The target is ferredoxin: MEDKEILIGKYKVKVLRDGCIGAGSCIAVSPAVFKLDENNKAVFVDGAADEAENILMAAQSCPTKAIVVTDTETGKQVWPD

The starting minibinder is: RREELRRRAERIRRDFLRVERRHGASSRRLRGFAESHLLLYQRAQRKIERLREGDPKAERKIERLLRAMIAVTDEFRAVAAAQ

Predicted starting complex, target first:
């Protein structure tokens, strides 16, 4: 299965499936954006939306750094840094 | 305030460590929960350290992190019990 990627506000958010171990921290921080699929991999909820800081905090809580956040206004990857 | 939030974060962290000692972290998934809890704790403490008086936005972000720590403890317990 391919990695999922979406735009939420100014952020492009991508989950690297091979790196995701189903820790659930991203869901706990931002349940408005993330859920687990049937294989315990983080995927996006329908209509995913949250504040930029909450999305970044969710990505930063991931123990394998499987959530990549890019600022689309600058083109720069914000996380992992 | 800052001291109260610091004590709450420390209590939530100690509760997780007690649960981890009871069950162990023998699988990659359980070890992932443990690392997530540590990462959340560290971020919460950094935000608490930087907290200014009368900053309800920062307080809400700290509270979100503390609630996430509690949720990770609960999930760790559930997964450990199922193994």

All structures and outcomes here are computed predictions, not laboratory measurements.

## Variant 1: E75F

E75, on binder helix 3, has no lasting contact with the target. The swap E75F gives a predicted loss, and the starting design remains the baseline. The variant cannot be placed reliably on ferredoxin, and the contacts do not explain why.

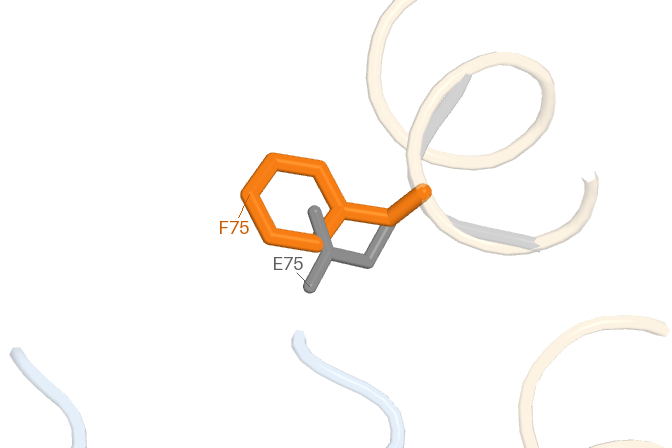
E75F laid onto the baseline pose, with the old side chain gray and the new one orange; target residues, blue in close-ups, are too distant to be drawn here. Here and below, any dashes link polar atoms that lie close in one sampled model; the discussion ignores those that don't recur across predictions.

## Variant 2: L40H

L40H puts histidine in place of a helix 2 leucine that rests against target S61. The variant is predicted to bind worse. Its position on the target is uncertain, but a polar ring is probably a poor substitute for leucine's nonpolar packing.

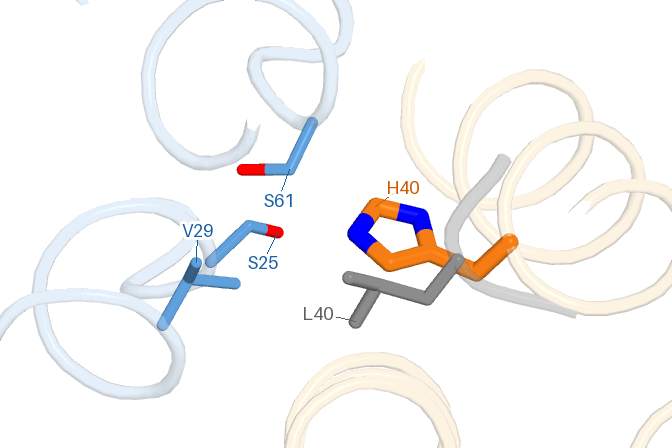
L40H with target S25, V29 and S61.

## Variant 3: A68L

On helix 3, A68 fits against target A28 and V29. Enlarging it with A68L is computed to be unfavorable. No dependable complex emerges; the likely problem is that a space suited to a methyl group cannot hold leucine.

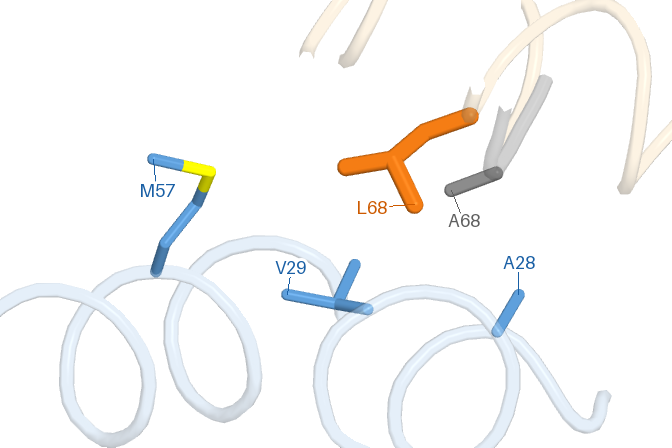
A68L beside target A28, V29 and M57.

## Variant 4: E35D

E35D shortens a helix 2 side chain that lies against target P63, while keeping its negative charge. Predicted affinity is lower. The new contacts are unresolved, though aspartate, with one less methylene, may not reach the proline ring as well.

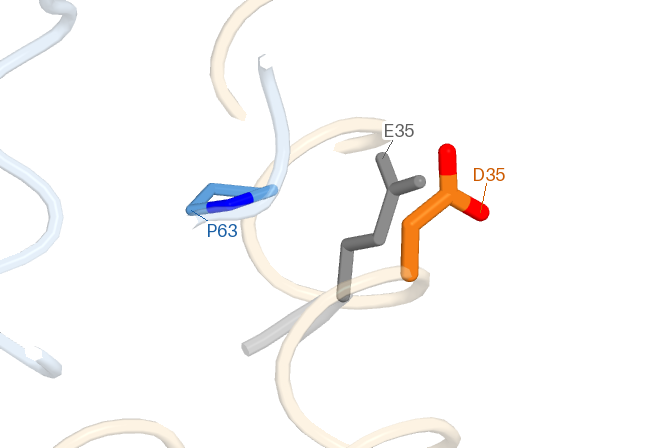
E35D with target P63.

## Variant 5: F33Y

The ring of F33, on helix 2, touches target A23, and F33Y adds a hydroxyl to it. This variant underperforms in silico. It has no reliable bound arrangement, so we can only infer that extra length or polarity is unwelcome beside this target loop.

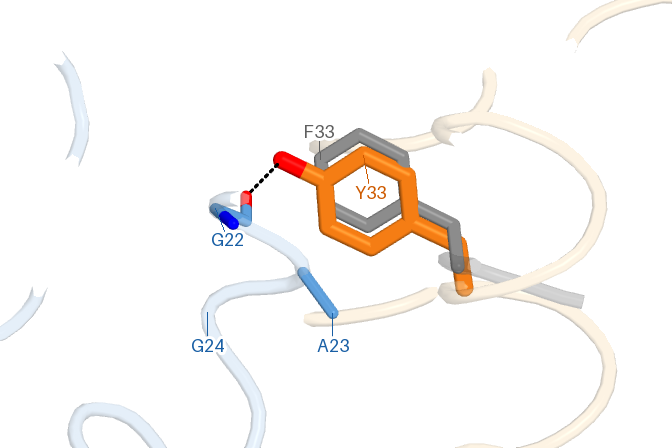
F33Y near target G22, A23 and G24.

## Variant 6: R29K

R29, on helix 2, hydrogen bonds to the backbone of target G22 and leans on target N40. With R29K, predicted binding is about the same, and the baseline keeps its arginine.

Lysine finds no steady partner, and the binder shifts. Binder F33 moves from target A23 to I21 and P63, while binder S36 gains a hydrogen bond to the backbone of target C62. Binder R28 and E35 lose touch with target I21 and P63, respectively. The gains and losses appear to cancel.

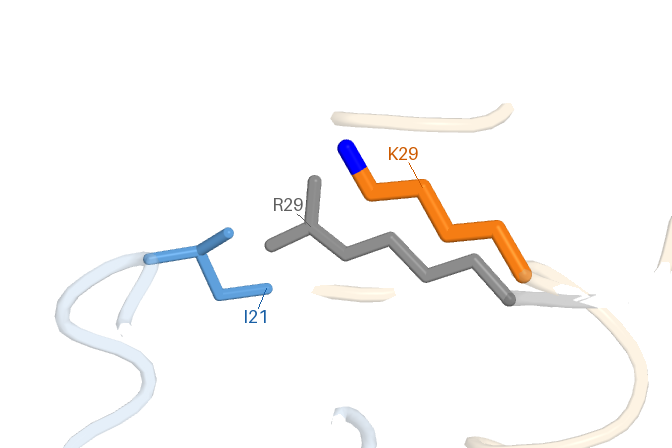
R29K with target I21, the old binder laid onto the new pose.

## Variant 7: S36H

S36H replaces a small helix 2 serine that hydrogen bonds to target S25. The result is a large predicted loss, with no trustworthy placement of the binder. Histidine can form hydrogen bonds too, so its bulk is the likelier obstacle.

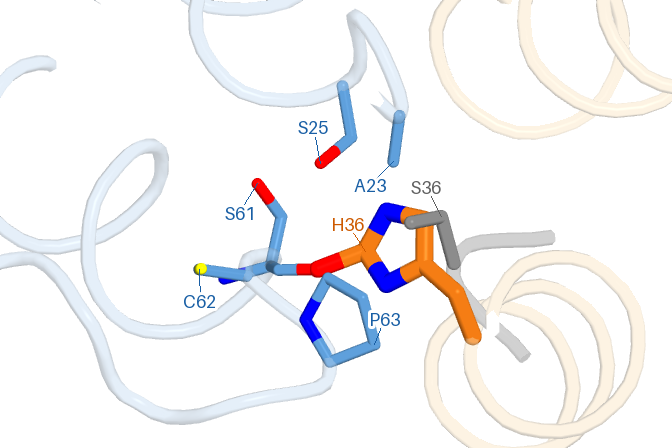
S36H among target A23, S25, S61, C62 and P63.

## Variant 8: S36F

At the same position, S36F trades the hydroxyl that bonds to target S25 for a nonpolar ring. The variant is predicted to bind far worse, and again the complex is poorly defined. Polar and nonpolar rings fare alike, which suggests that the site lacks room for either.

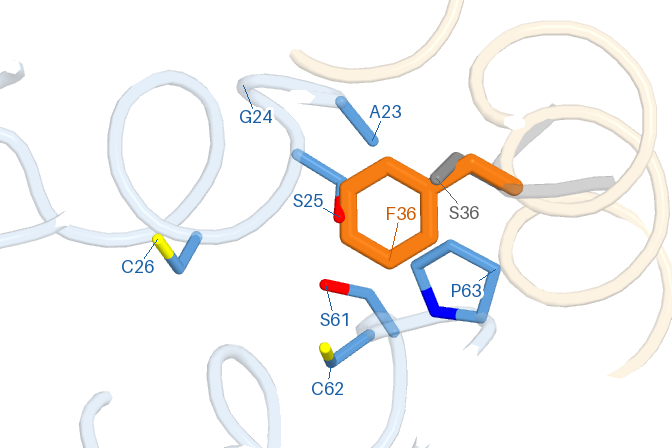
S36F laid onto the baseline pose, with target A23 through C26 and S61 through P63.

## Variant 9: G32A

G32, on helix 2, only grazes target I21, A23 and P63. Adding a methyl group with G32A is computed to be unfavorable. The prediction does not settle on a bound structure. Although alanine generally stabilizes helices, glycine may let this one approach the target loops more closely.

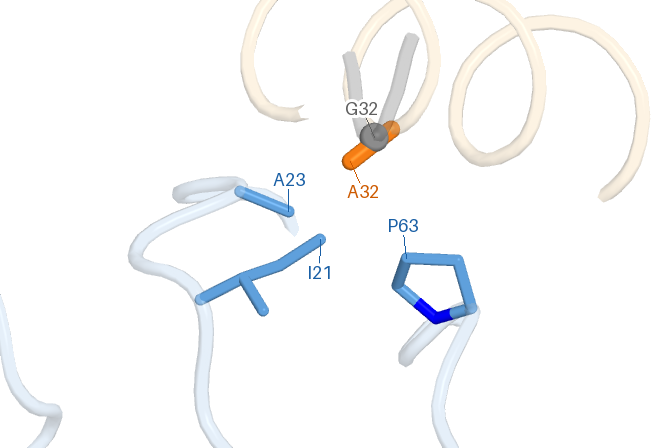
G32A with target I21, A23 and P63.

## Variant 10: R43L

R43, on helix 2, lies against target Q60 without forming a salt bridge. R43L brings a large predicted gain and becomes the new baseline.

Leucine touches the same Q60, so a change of partners does not explain the gain. Plausibly it supplies the nonpolar packing of arginine's stalk without the cost of confining a flexible side chain and partly shielding its charge from water.

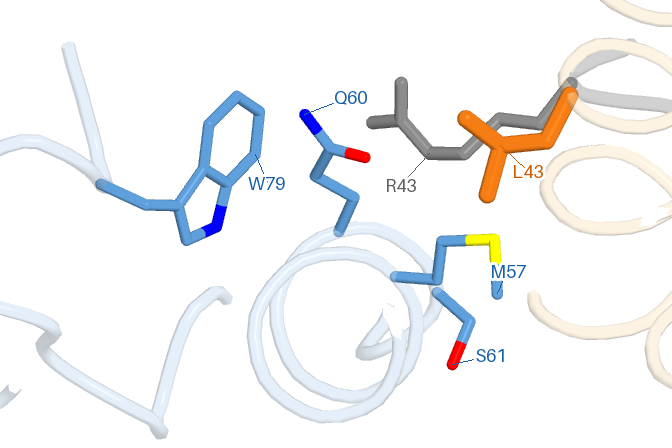
R43L with target M57, Q60, S61 and W79.

## Variant 11: R64F

R64, on helix 3, forms a salt bridge with target D50, hydrogen bonds to target N54 and the V29 backbone, and packs against both of those residues. Adding R64F to the R43L baseline makes predicted affinity far lower. No credible binding geometry remains. Phenylalanine offers neither a charge nor side-chain hydrogen bond donors, so loss of this polar network is the probable cause.

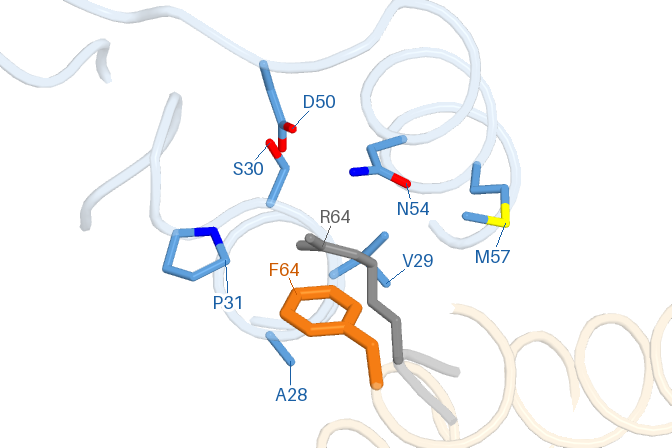
R64F with target residues including V29, D50 and N54.

## Variant 12: Q42E

Q42E places a negative charge at a helix 2 position with no persistent target contact. The swap is computed to be roughly neutral and is not carried forward. Glutamate also stays out of contact, which probably explains why its charge matters so little.

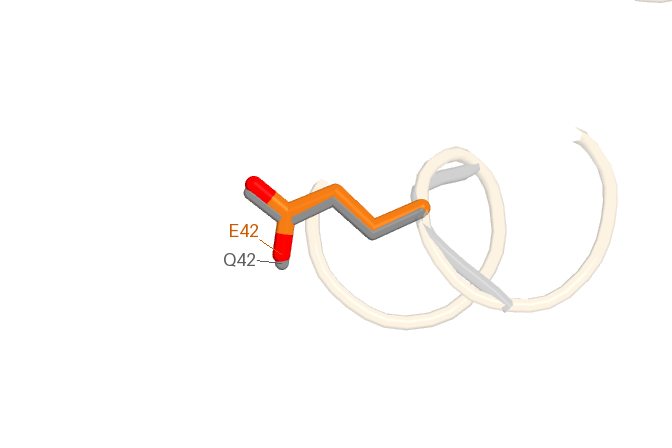
Q42E, with no target residue near enough to be drawn.

## Variant 13: G32Y

G32Y installs a large aromatic side chain where the helix 2 glycine just brushes target I21, A23 and P63. It underperforms the baseline in silico. Tyrosine does pack against target I21, P63 and T64, but added contact need not mean a better fit. Since alanine also gave a predicted loss, on the earlier baseline, a side chain here may hinder the seating of the helix.

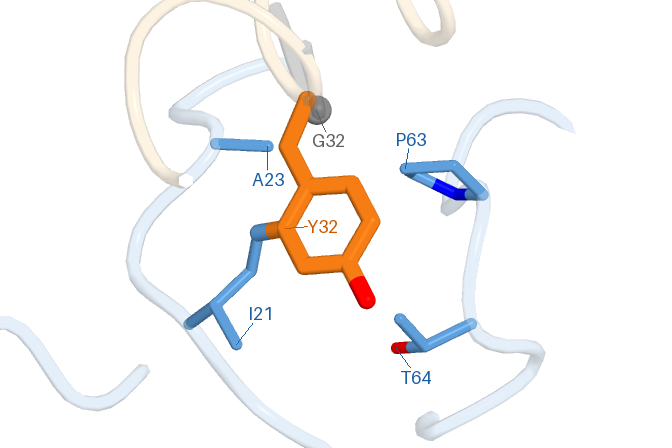
G32Y with target I21, A23, P63 and T64.

## Variant 14: V72T

V72, on helix 3, rests against target S25, and V72T exchanges one of its methyl groups for a hydroxyl. Predicted affinity is essentially unchanged, so valine stays. Threonine holds no steady contact with the target, suggesting that the packing against S25 contributes little and that a polar residue of similar shape is acceptable.

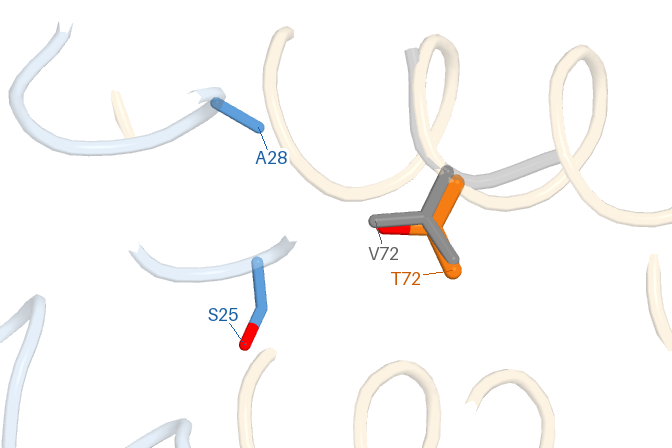
V72T near target S25 and A28.

## Variant 15: V72Y

V72Y replaces the same valine, next to target S25, with a much longer side chain. This is computed to be strongly unfavorable.

Tyrosine hydrogen bonds to the backbone of target A23 and contacts A23, G24 and S25, while binder R29 loses its contact with target N40. Given that threonine is tolerated, size is a likelier culprit than the hydroxyl: the ring may wedge against the target and disturb the fit nearby.

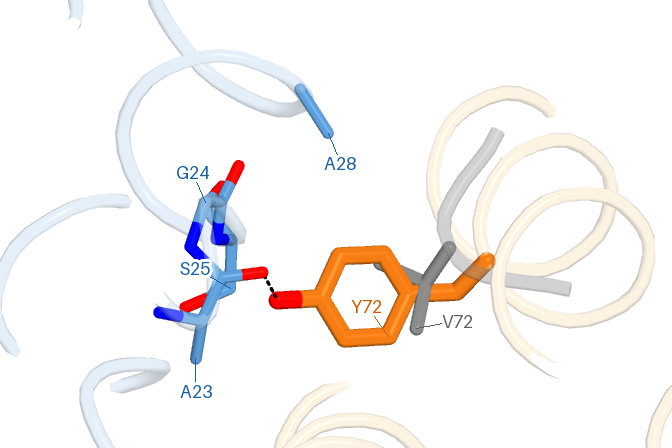
V72Y with target A23, G24, S25 and A28.

## Variant 16: F33I

F33I exchanges the helix 2 ring that touches target A23 for a smaller, branched aliphatic side chain. The variant is predicted to bind far better, and the swap is kept.

Isoleucine still touches A23, while binder S36 gives up its hydrogen bond to target S25 and packs against target P63. Together with the predicted loss for F33Y, this suggests that a compact nonpolar residue lets the helix settle more snugly. It also supports the view that size matters more than that hydrogen bond at binder position 36.

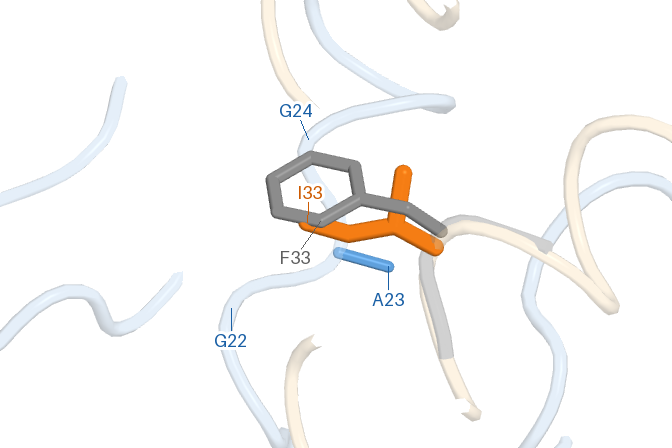
F33I beside target G22, A23 and G24.

## What ferredoxin wants from a binder

The best design overall is F33I+R43L, a large predicted gain over the start: RREELRRRAERIRRDFLRVERRHGASSRRLRGIAESHLLLYQLAQRKIERLREGDPKAERKIERLLRAMIAVTDEFRAVAAAQ

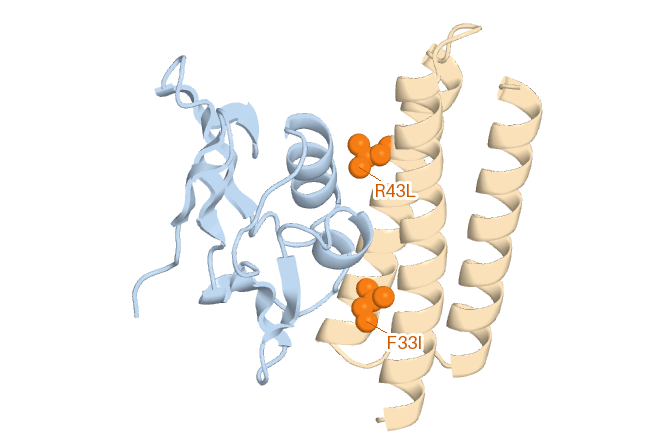
The final complex, with ferredoxin pale blue, the binder pale orange and the changed side chains, I33 and L43, as orange spheres.

The modelled interface runs along binder helices 2 and 3. On helix 2, the predictions favor medium-sized aliphatic side chains: isoleucine at 33 against target A23, leucine at 43 against target Q60, and leucine rather than histidine at 40 against target S61. They also prefer glutamate to the shorter aspartate at 35, beside target P63.

On helix 3, they favor arginine at 64, with its polar links to target V29, D50 and N54. Binder K47 and K61 add salt bridges to target E53 and E51, respectively, though no variant tests their importance.

Where the fit appears tight, the predictions favor staying small: glycine at binder position 32, serine at 36, alanine at 68 and a valine-sized residue at 72. They argue against adding bulk at these sites, even when it creates contacts, and most strongly against rings at 36 or 72 or in place of the arginine at 64.